The site on this DsrE family protein from Rhodospirillales posed the problem of gripping a surface with few polar side chains. Its helical part was mostly small or aliphatic residues, with one glutamate, a glutamine and a threonine among them, and the adjoining loops offered only glycine, valine and alanine.

The target sequence was: MMRVMGITLADRSFERAHHAFVLAAGALALGREVVLFGGGLSVAALCRDWSSLDDVGLDQMFQSRGVAGFETLRSAIFELGGEVLACEAGMKASGLTQADLCPSVRICGVTTFLERTIDAQILSL

The starting binder, a 115-residue nanobody, was: QLQLVESGGGLVQAGGSMRLSCAASRNIVIYAVGWHRQAPGKQRELVAKIIGNKTTYADSVKGRFTISRDNTKNTVYLQMNSLKVEDTAVYYCAAKSVYSTDEYWGQGTQVTVSS

Predicted structure:
Amino acid sequence: MMRVMGITLADRSFERAHHAFVLAAGALALGREVVLFGGGLSVAALCRDWSSLDDVGLDQMFQSRGVAGFETLRSAIFELGGEVLACEAGMKASGLTQADLCPSVRICGVTTFLERTIDAQILSL
Amino acid sequence: QLQLVESGGGLVQAGGSMRLSCAASRNIVIYAVGWHRQAPGKQRELVAKIIGNKTTYADSVKGRFTISRDNTKNTVYLQMNSLKVEDTAVYYCAAKSVYSTDEYWGQGTQVTVSS
Repeated sequence: MMRVMGITLADRSFERAHHAFVLAAGALALGREVVLFGGGLSVAALCRDWSSLDDVGLDQMFQSRGVAGFETLRSAIFELGGEVLACEAGMKASGLTQADLCPSVRICGVTTFLERTIDAQILSL
Repeated sequence: QLQLVESGGGLVQAGGSMRLSCAASRNIVIYAVGWHRQAPGKQRELVAKIIGNKTTYADSVKGRFTISRDNTKNTVYLQMNSLKVEDTAVYYCAAKSVYSTDEYWGQGTQVTVSS
């Protein structure tokens, strides 16, 4: 079987989160298992309301040119069964709770990510 | 720029089986490919969809229809078993890449189920 892909994010960049979702959706479409971990302030990308990310205006520009937007990519990842994790420390630092997150996102510590990605291909954005 | 051609439709008696094919003009690995159907006077509805290893079915066809794909032939199949008169419709193949908003459609193939 193909190796798991582990993807980590760390900041509030819309563009980095969007690209992480591109990588995750592509890997899932190719049949790979994906574990996506939002560390630090990147937990904002995993919220129902992601308007606190930097440069969110790029989303409308992307879609106007035929590029899949933030919500489209996230929905594909969830539909394809990607495992999406929000860092507990990041949630505390951001003053967020489970209610702020998309429904299928799990709050966990970084050690859960590390355990799930033993021998995985790791991408850090 | 992606072309889709459906085949395999026709007339079949209720309780019978039929397999539809959707041949793509290029590799479709990163595409969500779905079968939709439209009966006369009805709205088009999603019947089945496949992307990666994930399949999705409308409740009305679960257990009777199976979607599959052969990436070496760039083809998606819909195996339809235990056919009912209510399954009579034009069946369309549609594909959408995970990376874009563009959607591609075939011309459709008629499936008629007689009692």

All structures and binding effects described here were computed, not measured. Residues are numbered sequentially along each chain, without an antibody numbering scheme.

The first mutant, V29I, enlarged a valine in the binder's CDR1 that rested against target Leu30. It performed about level with the starting design in silico and was not kept. Isoleucine met the same leucine, so its extra carbon apparently added little.

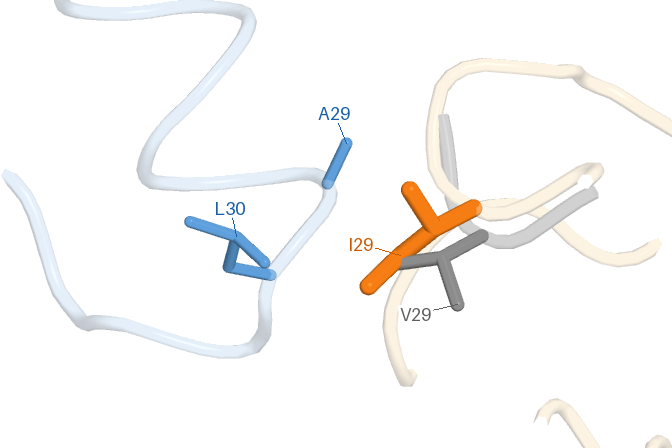
V29I beside target Ala29 and Leu30, with the old side chain in gray, the new one in orange and target residues in blue. Each close-up shows one of several predicted models, with close polar atoms joined by dashes; the text counts only contacts that most of the models share.

V29F put an aromatic ring in place of the same valine next to target Leu30. This mutant underperformed the starting design in silico. It could not be placed confidently on the target, perhaps because a position that accepted isoleucine had no room for a rigid ring.

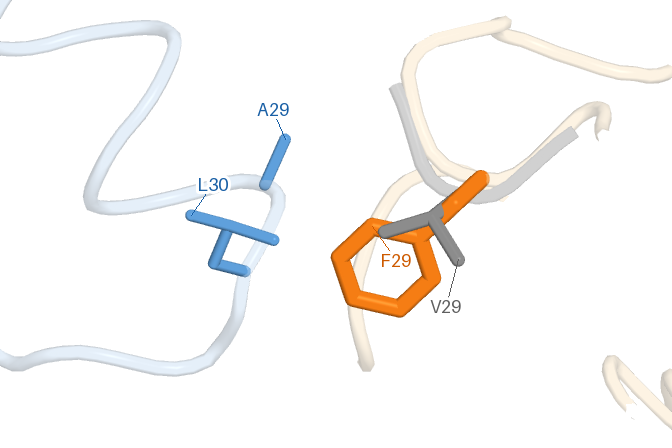
V29F with target Ala29 and Leu30.

In CDR3, S100Q replaced a serine that only grazed target Gly66 and Ala68. It underperformed the starting design in silico. No reliable binding geometry emerged, though a longer side chain may have been hard to fit beside the target's loop.

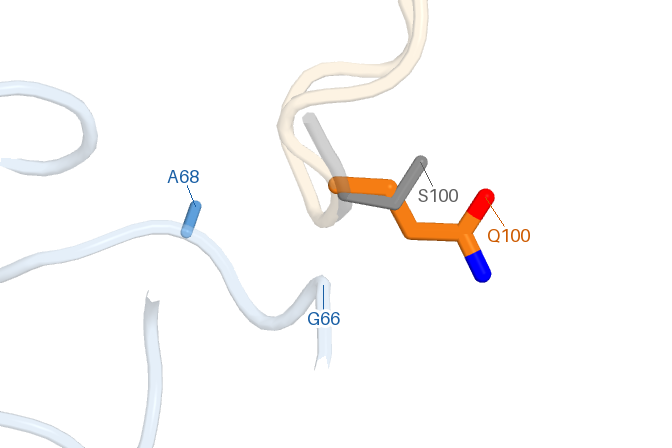
S100Q with target Gly66 and Ala68.

K54L removed the charge from a CDR2 lysine that lay against target Leu80. In silico, the mutant underperformed the starting design, and its placement was uncertain. Pairing two leucines was chemically plausible, but lysine may have been better suited because its unbranched chain could cover Leu80 while its charged tip stayed in water.

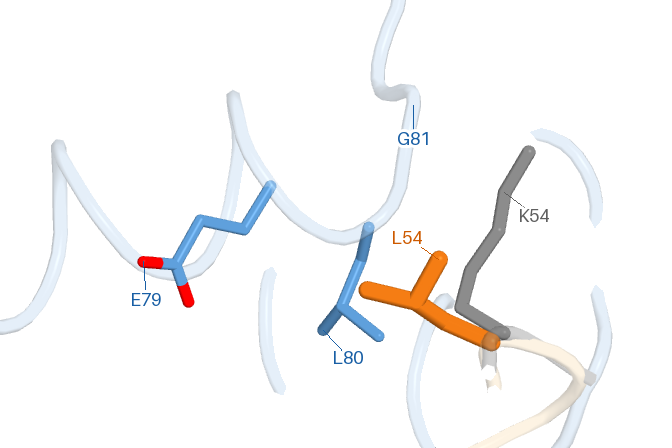
K54L with target Glu79, Leu80 and Gly81.

I30F changed a CDR1 isoleucine that made only a glancing contact with target Ala29. The mutant outperformed the starting design by a wide margin in silico and became the best design so far. Phe30 lay across target Gly26, Ala29 and Leu30. Elsewhere, binder Tyr99 gained contact with target Leu73, while binder Val29 lost its packing against Leu30. Glycine and alanine leave a shallow hollow on a helix face, which the broad ring probably covered better than isoleucine could.

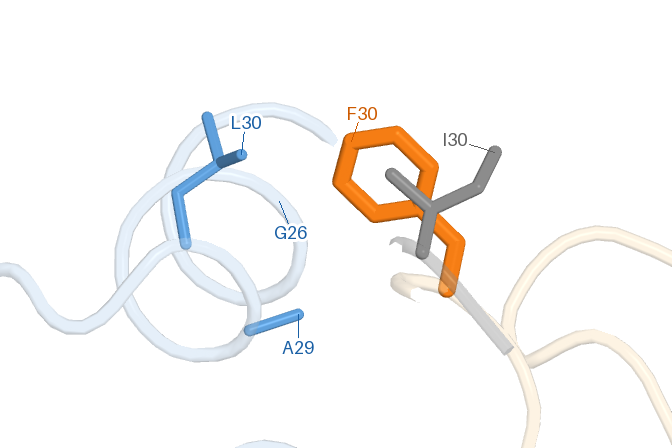
I30F with target Gly26, Ala29 and Leu30.

With Phe30 in place, K54R exchanged the binder's lysine on target Leu80 for another positive residue. The result underperformed the best design so far in silico. Arginine kept the Leu80 contact and added a hydrogen bond to the backbone of target Glu79, so the contacts did not explain the loss. Positive charge alone was apparently not enough here.

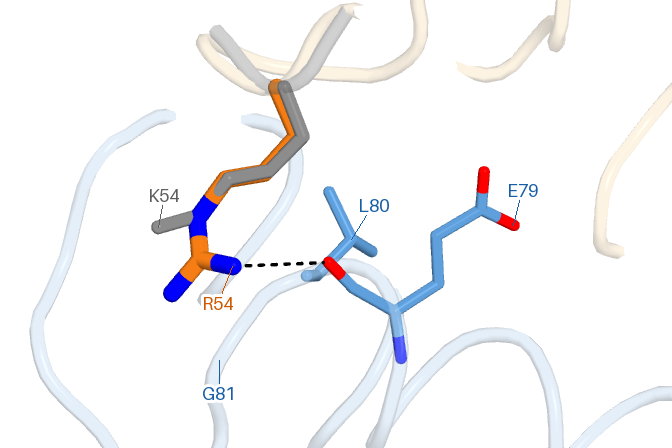
K54R with target Glu79, Leu80 and Gly81.

F30Q swapped the binder's ring over target Gly26, Ala29 and Leu30 for a polar amide. It underperformed the best design so far badly in silico, and no dependable complex was predicted. Glutamine presumably lacked the broad nonpolar face that this patch favored.

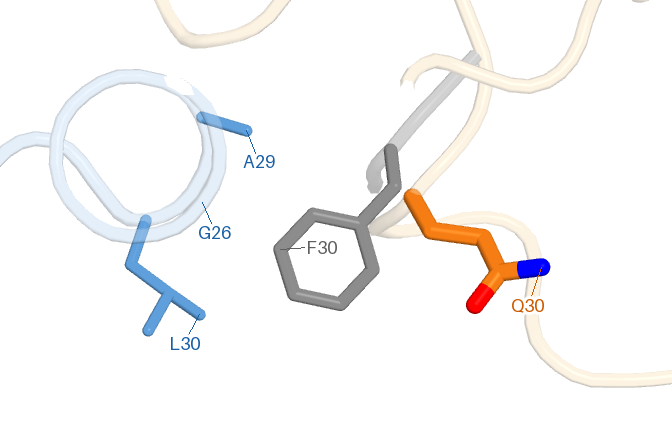
F30Q with target Gly26, Ala29 and Leu30.

T101N altered a CDR3 threonine that sat against target Gln63 and Gly66 and shared a backbone-to-backbone hydrogen bond with Gly66. Against the best design so far, it underperformed in silico. Asparagine merely brushed target Gln63, Gly69 and Thr72, and the hydrogen bond was gone. Threonine's branching close to the main chain may have held the loop in position for that bond.

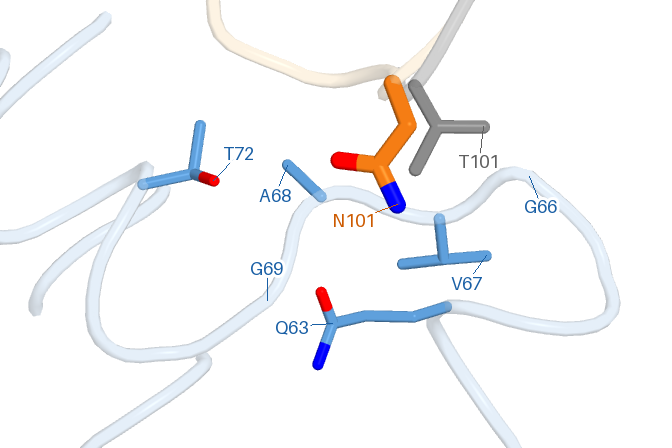
T101N with target Gln63, Gly66, Gly69 and Thr72.

Y99D replaced a CDR3 tyrosine that contacted target Val22 and Leu73, hydrogen-bonded to the backbone of Val22 and Gly26, and paired its own backbone with that of Ala68. The mutant severely underperformed the best design so far in silico and had no trustworthy placement. Aspartate likely both removed the ring's packing and brought an unpartnered charge to a nonpolar surface.

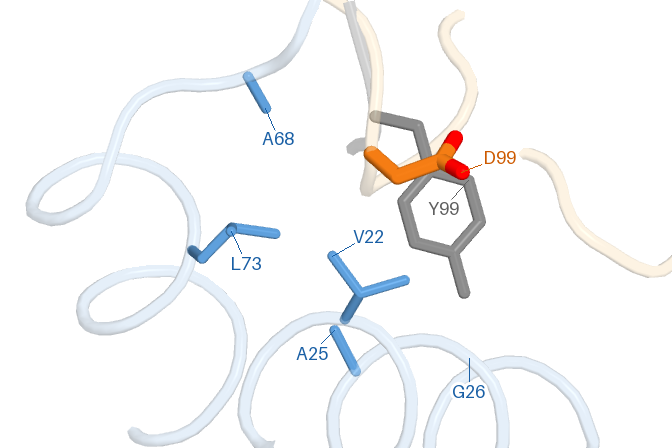
Y99D with target Val22, Gly26, Ala68 and Leu73.

S100P introduced proline where the binder's serine lightly touched target Gly66, Val67 and Ala68. In silico it underperformed the best design so far by a large margin, leaving the binding geometry unresolved. Both neighboring binder residues made backbone hydrogen bonds to the target, and proline's restricted backbone could have pulled them out of alignment.

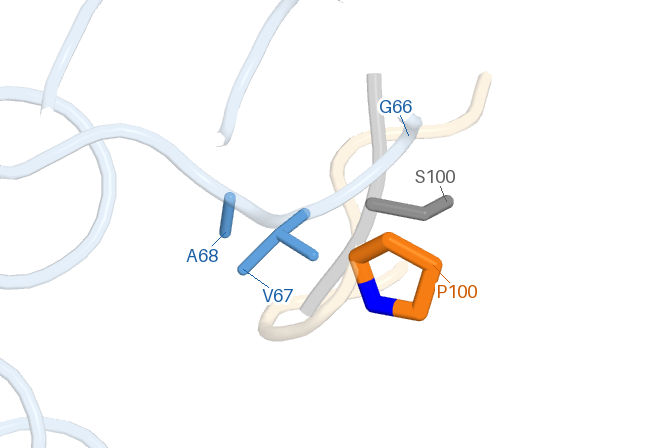
S100P with target Gly66, Val67 and Ala68.

T101H substituted histidine for the binder's threonine that met target Gln63 and bonded to the Gly66 backbone. This mutant underperformed the best design so far in silico. Histidine only skimmed target Gln63 and Thr72. Binder Val29 regained its packing on target Leu30, while binder Ile51 lost its packing on Glu79. As with asparagine, the Gly66 bond disappeared, again suggesting that threonine's shape supported it.

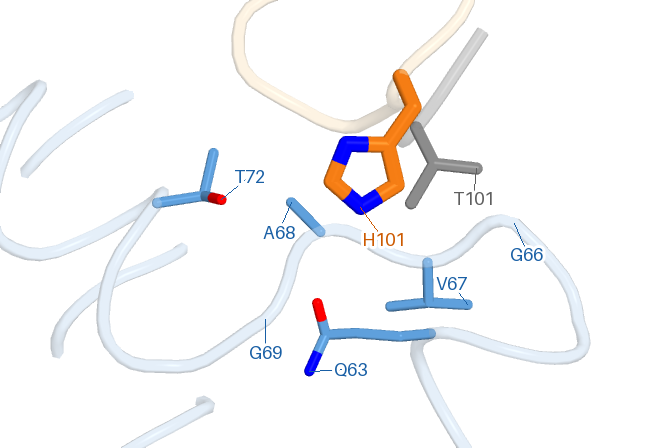
T101H with target Gln63, Gly66 and Thr72.

S100W placed a bulky indole where the binder's serine had faint contact with target Gly66, Val67 and Ala68. It underperformed the best design so far in silico, even though tryptophan settled against Val67. The new contact did not account for that result, but together with glutamine and proline it suggested a preference for a small residue that left the backbone free.

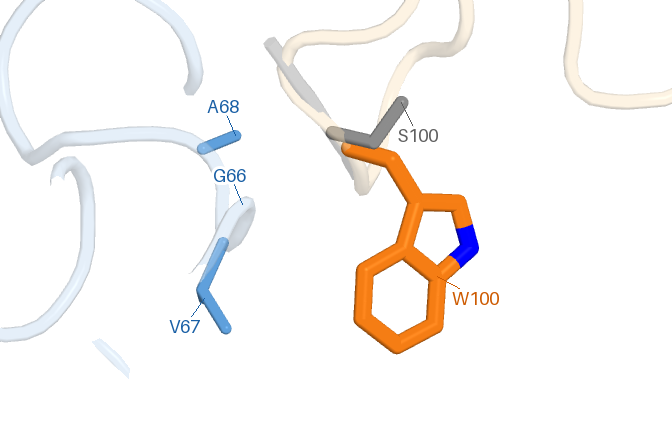
S100W with target Gly66, Val67 and Ala68.

I51D put an acid in place of a CDR2 isoleucine that leaned on target Glu79 and Leu80. The mutant greatly underperformed the best design so far in silico. No convincing complex was obtained, plausibly because aspartate gave up nonpolar contact with Leu80 and repelled Glu79.

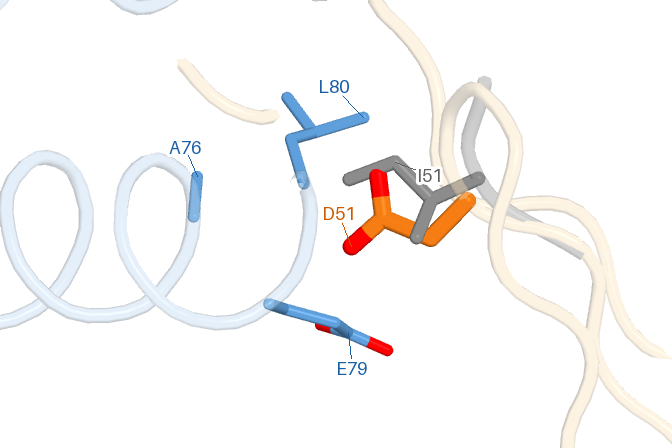
I51D laid onto the earlier design's pose, with target Ala76, Glu79 and Leu80.

V98L lengthened a CDR3 valine that only just reached target Ala68, Thr72, Leu73 and Ala76. It outperformed the best design so far in silico, and Leu98 was carried forward with Phe30. Leucine packed against target Ala25, so its extra reach probably turned a loose fit into a snug one.

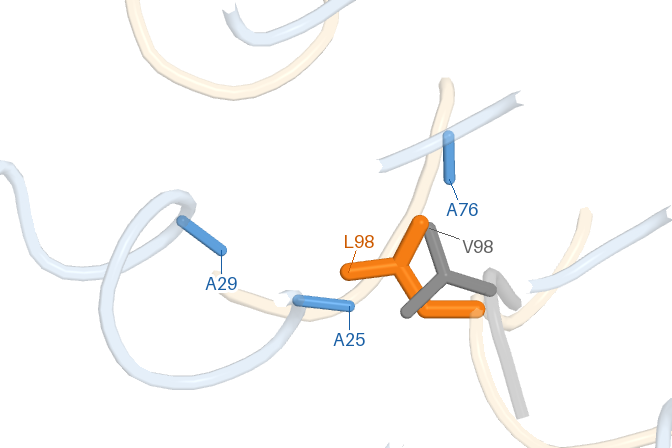
V98L with target Ala25, Ala29 and Ala76.

Y99F removed the hydroxyl from the binder's tyrosine, which hydrogen-bonded to the backbone of target Val22 and Gly26, rested on Val22 and Leu73, and paired with the Ala68 backbone. In silico the mutant outperformed the best design so far, and the mutation was kept. Phenylalanine packed against Val22 and Gly26 and retained the Ala68 bond. The lost hydrogen bonds may not have repaid the cost of taking the hydroxyl out of water, whereas the aspartate result suggested that the ring mattered.

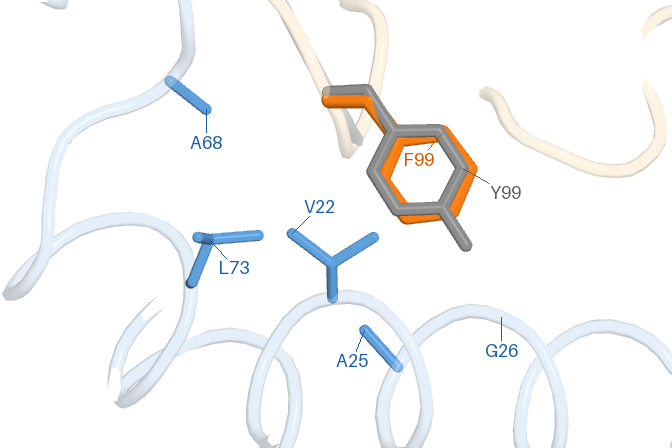
Y99F with target Val22, Gly26, Ala68 and Leu73.

V29P changed the CDR1 valine, by then in only marginal contact with target Ala29 and Leu30. It underperformed the best design so far in silico and was dropped. Proline retained just a light touch on Ala29, and its constrained backbone may have disturbed the loop presenting binder Phe30.

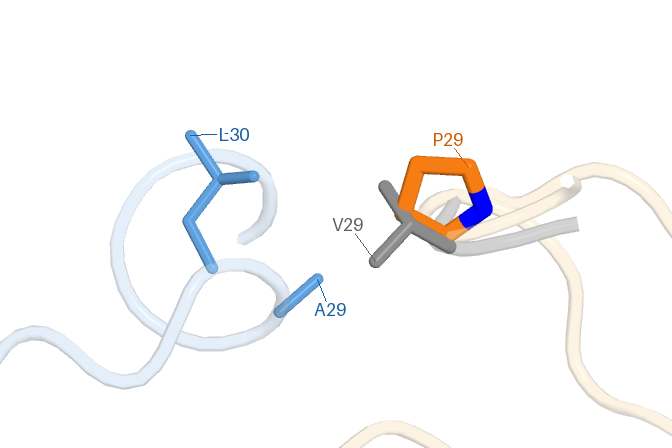
V29P with target Ala29 and Leu30.

The best design overall was I30F+V98L+Y99F, which far outperformed the starting design in silico and had a confidently predicted interface.

Its sequence was: QLQLVESGGGLVQAGGSMRLSCAASRNIVFYAVGWHRQAPGKQRELVAKIIGNKTTYADSVKGRFTISRDNTKNTVYLQMNSLKVEDTAVYYCAAKSLFSTDEYWGQGTQVTVSS

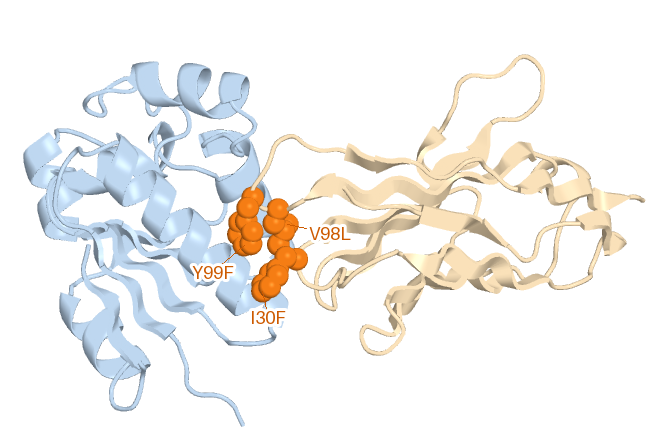
The final complex, with the target in pale blue, the binder in pale orange and the side chains of I30F+V98L+Y99F as orange spheres.

The predictions favored nonpolar side chains fitted to the small residues of the target's helix. Binder position 30 did best with phenylalanine over Gly26, Ala29 and Leu30, position 98 with leucine reaching Ala25, and position 99 with phenylalanine on Val22 and Gly26. Along the target's loop, they favored backbone hydrogen bonds from binder Phe99 to Ala68 and binder Thr101 to Gly66, with a small serine between them. In CDR2, the preferred arrangement had nonpolar Ile51 against target Glu79 and Leu80, and Lys54 against Leu80. Binder Lys49 formed a modelled salt bridge with Glu79, although no mutant tested it.

The largest predicted penalties came from glutamine at binder position 30, aspartate at 51 or 99, and proline at 100, which argued against polar groups on the nonpolar patches and against constraining the CDR3 backbone. The predictions also disfavored phenylalanine or proline at 29, leucine or arginine at 54, and larger side chains at 100 or 101, even where a replacement added a contact.